Researcher: The target is a Zf-TFIIB domain-containing protein from Amycolatopsis: MWLVECPSFWDQGLVRPLVTESGTVVLRCDSCQAVWPTLADFEEMEWVEPDEPDWLVGAGVHVRPGTVRWASRPDVEAAGLGSLKWRALP

The starting binder is a nanobody of 117 residues: QLQLVESGGGLVQAGGSLRLSCTASGSAKLLGWFRQGPGKEREFVAVIQAKSDLTNYVDSVKGRFTISRDNAKNTLYLQMNSLKSEDTAVYYCAAKEAVFTNTEDYWGKGTRVTVSS

Here is the predicted structure of the unmutated complex.
Amino acid sequence: MWLVECPSFWDQGLVRPLVTESGTVVLRCDSCQAVWPTLADFEEMEWVEPDEPDWLVGAGVHVRPGTVRWASRPDVEAAGLGSLKWRALP
Amino acid sequence: QLQLVESGGGLVQAGGSLRLSCTASGSAKLLGWFRQGPGKEREFVAVIQAKSDLTNYVDSVKGRFTISRDNAKNTLYLQMNSLKSEDTAVYYCAAKEAVFTNTEDYWGKGTRVTVSS
């Protein structure tokens, strides 16, 4: 599922929900390193680009490779994001 | 309606430098540059965030082009160094005001850059 095309390279890639190790749901591009830690950051088009060693995106939330998974419908609903206009993957 | 006006295009020899400017009539959340070479589709060049100034570039211009902005002047810049003939194009300023609308991309009329060998 995805919301919009990724703005970090101007509509290249899909912004998708990501479940982090802590269970927090963040938004991430599936084609680049852009992450939006919160919906407010996303609405302001203010992404971060986490990197080694910590992969930190803010507020103690990490997106380390191997500890994250793409969110499902139940995940986004549990995170309070179910009312957003989610699209099916092409 | 957000209006964008580019300037600074011209003729320059390969290896030379040029700085493009884009004046915006208001604020935007995302600003960027695109270009369209002869017989080619419009391509992404660079983008900058309105608040945090984080930038991204197409690979072919990394290390040669620098996007920047001056908030006091509502002006976006593209500093182009080490120009190549492949950089010959009409350069367009672009802006996004909102993330959830698919009709809110704003475009300038473009400024022509010609790189002679």
């Amino acid at each position: 599922m995805w919301l919009v095309e990724c703005p970090s390279f101007w509509d290249q890639g899909l912004v998708r929900p990501l479940v982090t190790e802590s269970g927090t749901v963040v938004l991430r591009c599936d084609s680049c390193q852009a992450v939006w830690p919160t919906l407010a950051d996303f609405e302001e088009m203010e992404w971060v680009e986490p990197d080694e060693p910590d992969w930190l995106v803010g507020a103690g939330v990490h997106v380390r490779p191997g500890t994250v998974r793409w969110a499902s419908r139940p995940d986004v609903e549990a995170a309070g994001l179910g009312s957003l206009k989610w699209r099916a993957l092409p | 309606q957000l209006q964008l006006v580019e300037s600074g295009g011209g003729l320059v020899q390969a290896g030379g430098s040029l700085r493009l400017s884009c004046t915006a009539s208001g604020s935007a959340k995302l600003l960027g540059w695109f270009r369209q070479g002869p017989g080619k589709e419009r391509e992404f060049v660079a983008v900058i965030q309105a608040k945090s100034d984080l930038t991204n570039y197409v690979d072919s211009v990394k290390g040669r082009f620098t996007i920047s902005r001056d908030n006091a002047k509502n002006t976006l810049y593209l500093q182009m160094n080490s120009l190549k003939s492949e950089d010959t194009a009409v350069y367009y300023c672009a802006a996004k005001e909102a993330v959830f609308t698919n009709t809110e991309d704003y475009w300038g009329k473009g400024t022509r850059v010609t790189v002679s060998s």

Where do they meet?

Modeller: Mostly at two target loops, Pro7 to Asp11 and Met45 to Glu49, and the helical residues just before the second. Target Trp10 lies against binder Leu30, Phe34, Phe44, Val47, Ala94, Lys96 and Asp105. Numbering is sequential along each chain and follows no antibody scheme. All structures and changes in binding are computed, with no measurement to confirm them.

Researcher: The first round changes binder lysine 29 to methionine. Does that loosen the hold?

Modeller: Lys29 forms a salt bridge with target Glu44, hydrogen-bonds to the Glu43 backbone and touches Met45. Yes, the predicted hold is greatly reduced. No reliable pose emerges. Methionine is long but uncharged, so this acidic patch may need a positive partner.

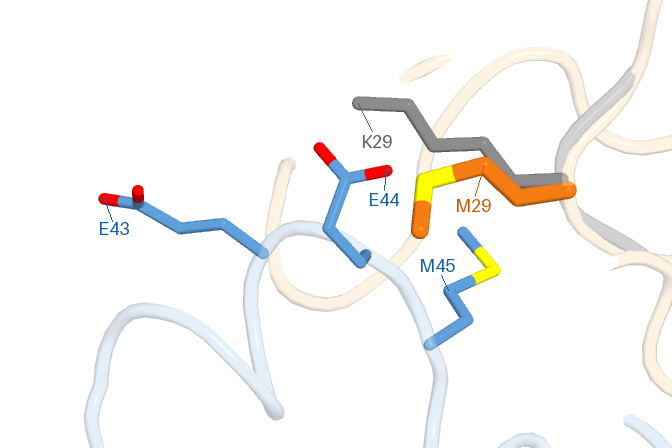
Lysine 29 to methionine is overlaid on the earlier pose, with the old side chain gray, the new one orange, and target Glu43, Glu44 and Met45 blue. Throughout, dashed lines are the polar contacts of just the one model drawn; the text goes by what most predictions agree on, which may be fewer bonds.

Researcher: Describe the effect of binder leucine 30 to tyrosine.

Modeller: Leu30 nestles among target Pro7, Trp10, Met45 and Trp47. A steep predicted decline. The binder cannot be placed with confidence, perhaps because the bulky ring does not fit that hydrophobic pocket.

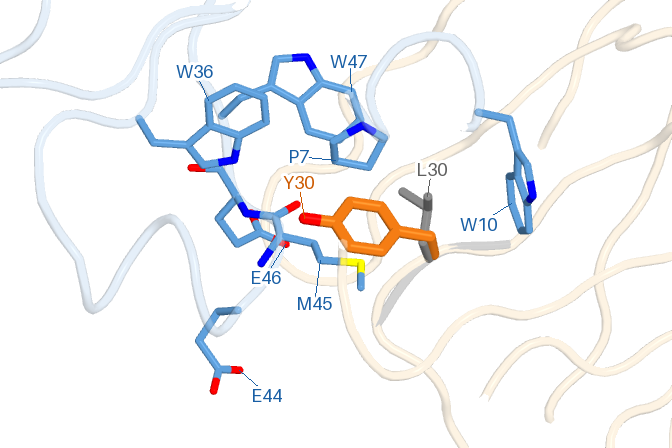
Leucine 30 to tyrosine is overlaid on the earlier pose, near target Pro7, Trp10, Met45 and Trp47.

Researcher: Estimate whether binder alanine 95 to methionine improves, impairs or maintains binding.

Modeller: Ala95 only grazes target Trp10. The mutation likely improves binding, and this variant replaces the start as the reference, the design each round builds on and is compared with. Methionine also just brushes Trp10, so the contacts do not explain the gain.

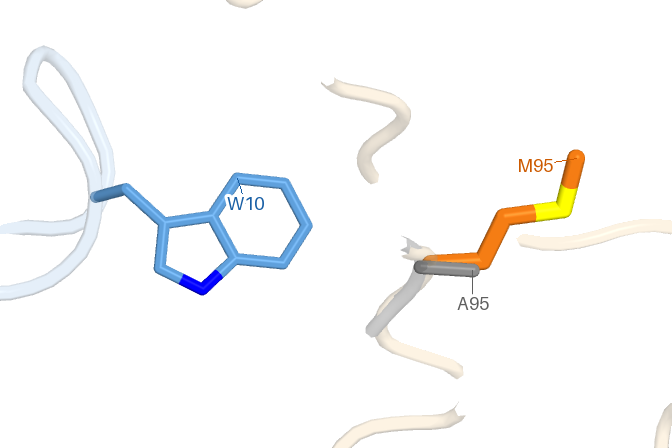
Alanine 95 to methionine is shown with target Trp10.

Researcher: With asparagine 102 to aspartate, does the binder become less sticky?

Modeller: Asn102 has only a glancing contact with target Asp11. No, it is predicted to be about equally sticky, and the mutation is not kept. Aspartate makes no lasting target contact, which may be why its charge matters little.

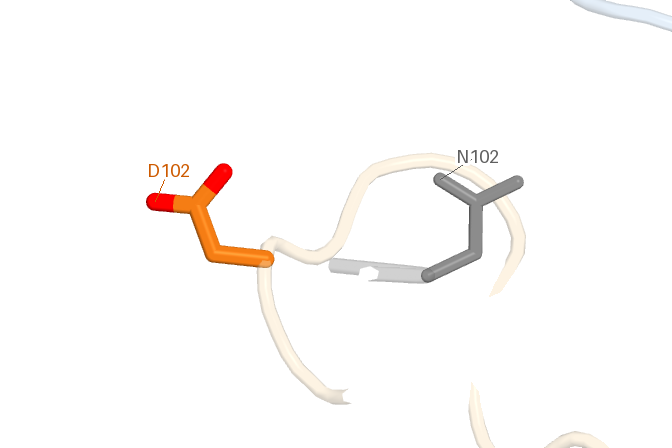
Asparagine 102 to aspartate is shown with the old binder overlaid on the new pose and no target residue close enough to draw.

Researcher: Judge binder glutamine 49 to histidine: does binding drop?

Modeller: Gln49 lies against target Glu46 and Trp47 and hydrogen-bonds to the Trp47 backbone. Yes, predicted binding drops sharply, leaving no dependable pose. A rigid ring probably cannot follow the loop as glutamine's flexible side chain does.

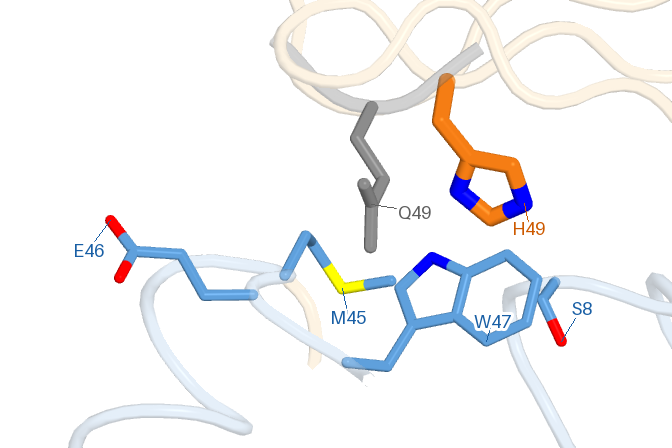
Glutamine 49 to histidine is shown with target Ser8, Met45, Glu46 and Trp47.

Researcher: Do binder lysine 29 to asparagine and serine 52 to histidine together reduce the hold?

Modeller: Lys29 pairs with target Glu44, while Ser52 hydrogen-bonds to target Glu46 through both backbone and side chain. Yes, the modelled hold is far weaker, and the pose is uncertain. The lost charge, the lost hydroxyl or the added bulk could each be responsible.

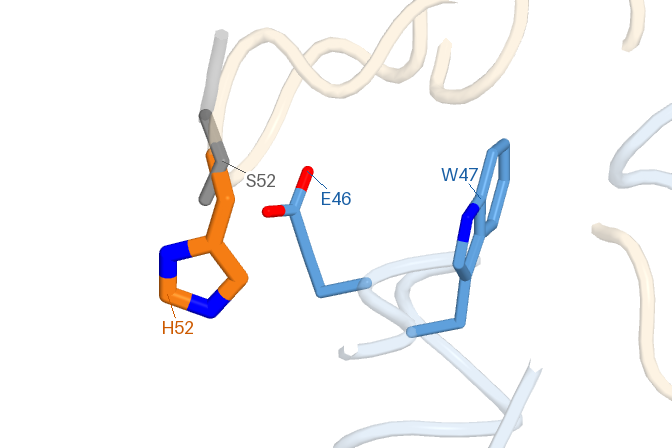
Serine 52 to histidine is overlaid on the earlier pose, beside target Glu46 and Trp47.

Researcher: Sum up the consequence of binder glutamine 49 to alanine.

Modeller: This removes the amide that bonds to the backbone of target Trp47. A large computed decline. Alanine still touches Trp47 but loses that bond and the Glu46 contact. Binder Lys29, Lys51 and Leu54 also lose links to target Glu43, Glu44 and Val48, respectively, suggesting that glutamine steadies this whole stretch.

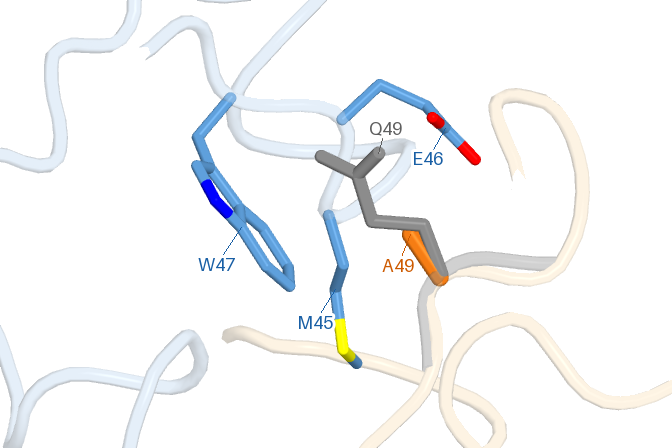
Glutamine 49 to alanine is shown with target Met45, Glu46 and Trp47.

Researcher: Would binder phenylalanine 100 to tyrosine improve, impair or maintain binding?

Modeller: Phe100 rests on target Leu39, Phe42 and Glu43, all helical. The mutation likely improves binding, and it joins the reference. Tyrosine keeps Phe42 and meets target Val4 in place of the other two. Its hydroxyl may favor a different ring position while preserving aromatic packing.

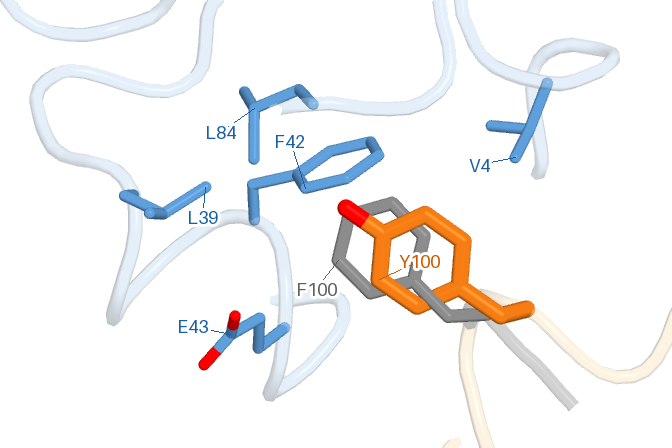
Phenylalanine 100 to tyrosine is shown with target Val4, Leu39, Phe42, Glu43 and Leu84.

Researcher: Is the binder less sticky with leucine 31 to lysine plus leucine 54 to valine?

Modeller: Leu31 skims target Trp10, and Leu54 spans target Trp47, Val48 and Glu49. Yes, it is expected to be less sticky. Lys31 still skims Trp10, while Val54 reaches only Trp47. The shorter reach may matter, but the new charge could too.

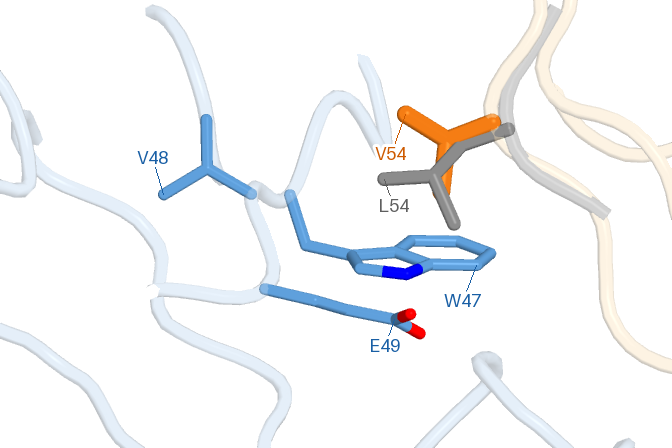
Leucine 54 to valine is shown with target Trp47, Val48 and Glu49.

Researcher: Does binding drop with binder aspartate 105 to threonine?

Modeller: Asp105 touches and hydrogen-bonds to target Trp10, though it sits near the like charge of target Asp11. Yes, computed binding drops steeply. Threonine makes only faint contact with target Phe9. The bond to Trp10 seems to outweigh any relief from repulsion.

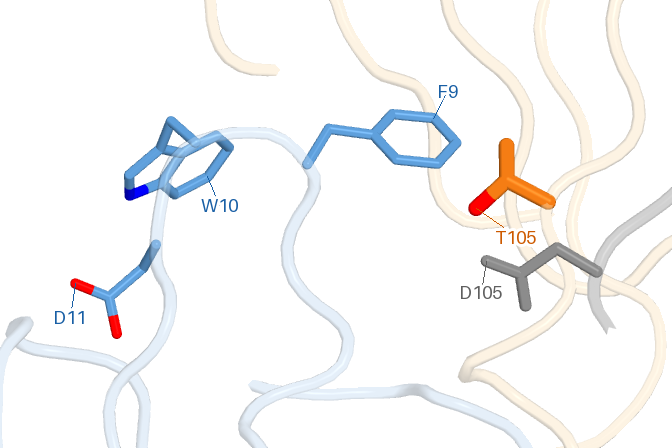
Aspartate 105 to threonine is shown with target Phe9, Trp10 and Asp11.

Researcher: Do binder lysine 96 to arginine and asparagine 102 to aspartate weaken the hold?

Modeller: Lys96 lies against target Trp10 and Met45 and forms a salt bridge with Asp11, while Asn102 has no steady partner in this reference. No, the predicted hold becomes firmer, and both mutations are carried forward. Arginine keeps the same partners, and Asp102 has none. Arginine's broad, flat charged group may suit the tryptophan and aspartate better. Asp102 alone changed little earlier, which points toward arginine, though arginine is not tested alone.

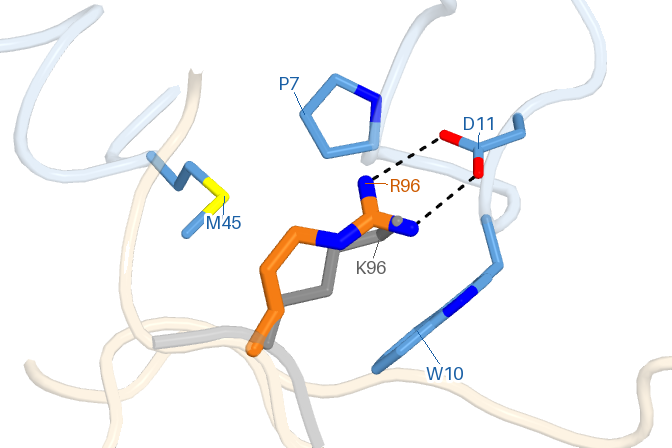
Lysine 96 to arginine is shown with target Pro7, Trp10, Asp11 and Met45.

Researcher: Give a brief verdict on binder leucine 30 to isoleucine.

Modeller: Leu30 still sits among target Pro7, Trp10, Met45 and Trp47. A severe predicted decline. The pose shifts: binder Ile30 and Phe34 trade Trp10 for target Phe9, and binder Leu54 loses target Val48 and Glu49. Taken with tyrosine, this suggests that the pocket needs leucine's shape as well as its hydrophobicity.

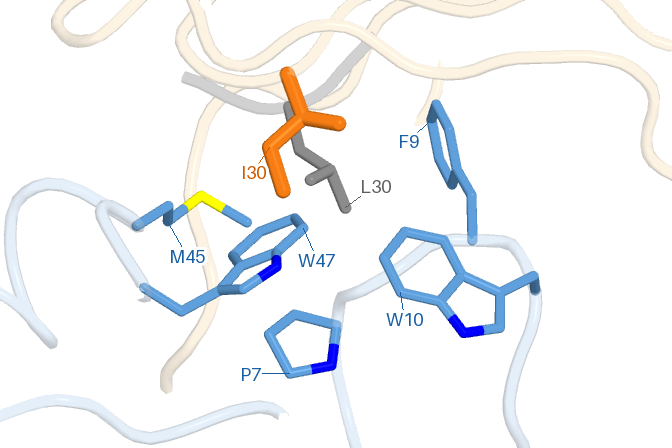
Leucine 30 to isoleucine is shown with target Pro7, Phe9, Trp10, Met45 and Trp47.

Researcher: Estimate the effect of binder serine 52 to threonine.

Modeller: Ser52 hydrogen-bonds to target Glu46. The mutation likely impairs binding greatly, and no trustworthy pose results. Threonine retains a hydroxyl but, like histidine, is larger than serine, so space may be tight here.

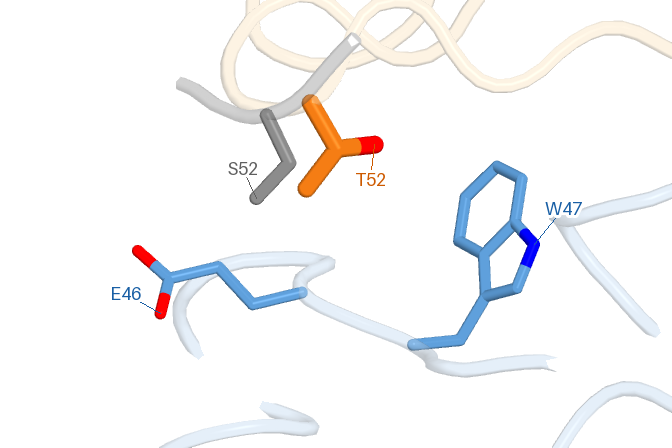
Serine 52 to threonine is shown with target Glu46 and Trp47.

Researcher: With arginine 96 to lysine and aspartate 105 to isoleucine, is the binder less sticky?

Modeller: Arg96 contacts target Trp10, Asp11 and Met45, and Asp105 bonds to Trp10. Yes, it is modelled as far less sticky. In a shifted pose, Lys96 loses the salt bridge and bonds to the backbone of target Pro7. Both new side chains meet target Phe9, as do binder Leu30 and Phe34, which leave Trp10. Losing Asp105 is a plausible cause, given the threonine result, but both mutations may contribute.

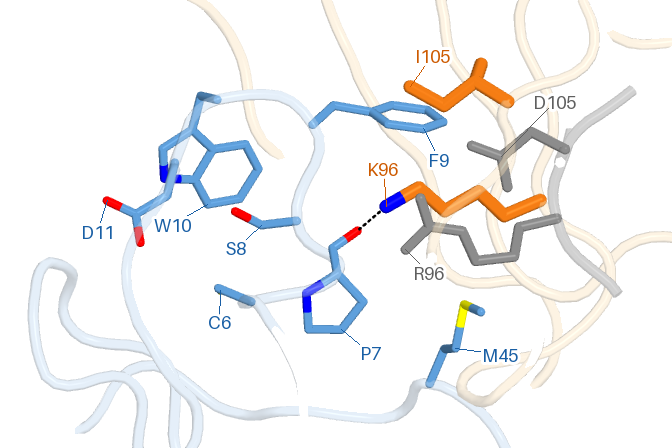
Arginine 96 to lysine and aspartate 105 to isoleucine are shown with target Pro7, Phe9, Trp10, Asp11 and Met45.

Researcher: Judge binder valine 47 to serine: does binding fall?

Modeller: Val47 presses against target Trp10. Yes, predicted binding falls. Serine instead hydrogen-bonds to the backbone of target Ser8, which apparently does not repay the lost nonpolar contact.

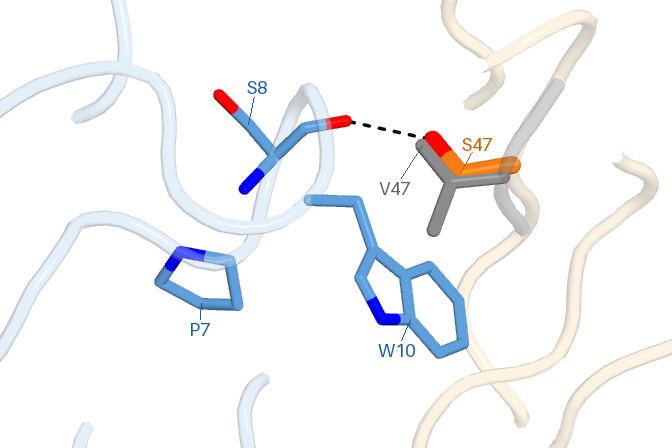
Valine 47 to serine is shown with target Pro7, Ser8 and Trp10.

Researcher: Does binder glutamine 49 to lysine reduce the hold?

Modeller: Gln49 touches target Glu46 and Trp47, bonding to the latter's backbone. Yes, the computed hold is much reduced. Lysine keeps those contacts, so they do not explain the loss. Elsewhere, binder Leu30 and Phe34 move from target Trp10 to Phe9. All three replacements suggest that glutamine's size and neutral amide help seat the wider interface.

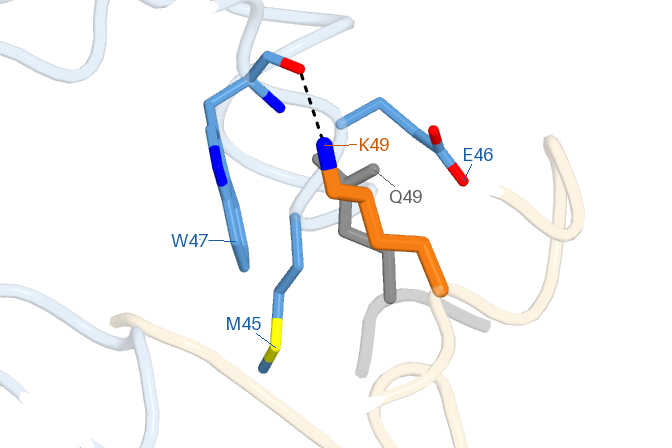
Glutamine 49 to lysine is shown with target Met45, Glu46 and Trp47.

Researcher: Briefly, what follows from binder lysine 51 to asparagine with alanine 98 to valine?

Modeller: Lys51 forms a salt bridge with target Glu44 and bonds through its backbone to Glu46, while Ala98 scarcely reaches target Met45. A large predicted decline. There is no convincing pose, and the lost charge cannot be separated from possible crowding by valine.

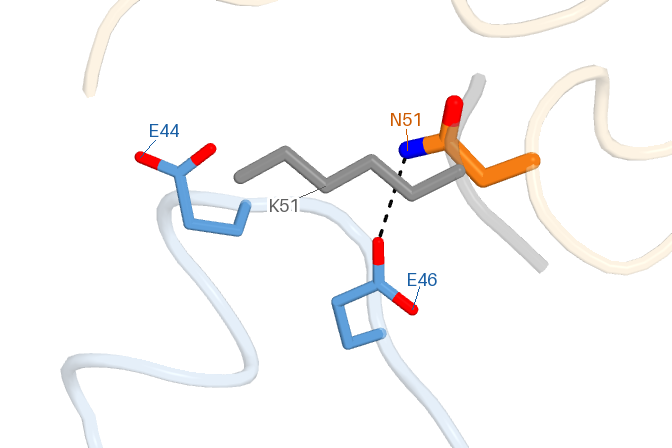
Lysine 51 to asparagine is shown with target Glu44 and Glu46.

Researcher: Which design comes out best overall?

Modeller: The reference as it now stands: QLQLVESGGGLVQAGGSLRLSCTASGSAKLLGWFRQGPGKEREFVAVIQAKSDLTNYVDSVKGRFTISRDNAKNTLYLQMNSLKSEDTAVYYCAMREAVYTDTEDYWGKGTRVTVSS

It carries alanine 95 to methionine, lysine 96 to arginine, phenylalanine 100 to tyrosine and asparagine 102 to aspartate. It is predicted to bind far better than the start, with a confidently modelled interface. Here binder Tyr100 rests on target Phe42, and binder Thr101 meets target Val4.

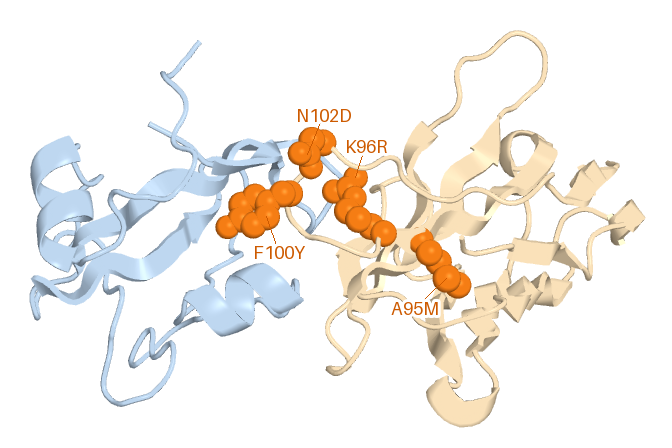
The whole final complex is shown with the target pale blue, the binder pale orange and the side chains that differ from the start as orange spheres.

Researcher: What does this target want from a binder?

Modeller: The predictions favor a close fit around target Trp10. On the binder, that means leucine at 30, nonpolar valine at 47, aspartate at 105 for its hydrogen bond, and a positive residue at 96, probably best arginine, to pair with target Asp11.

Along target Glu44 to Glu49, they favor binder glutamine at 49, a small serine at 52 and lysine at 29. Lysine at 51 and leucine at 54 also look useful, though that evidence comes from paired mutations. Tyrosine is preferred at 100, against target Phe42, and methionine at 95, for reasons the contacts leave open.

They disfavor removing the positive charges near target Glu44, adding bulk at binder position 52 or trading Trp10 packing for a polar contact. Even conservative swaps can be costly, and variants that exchange Trp10 contacts for neighboring Phe9 are consistently predicted to bind far worse.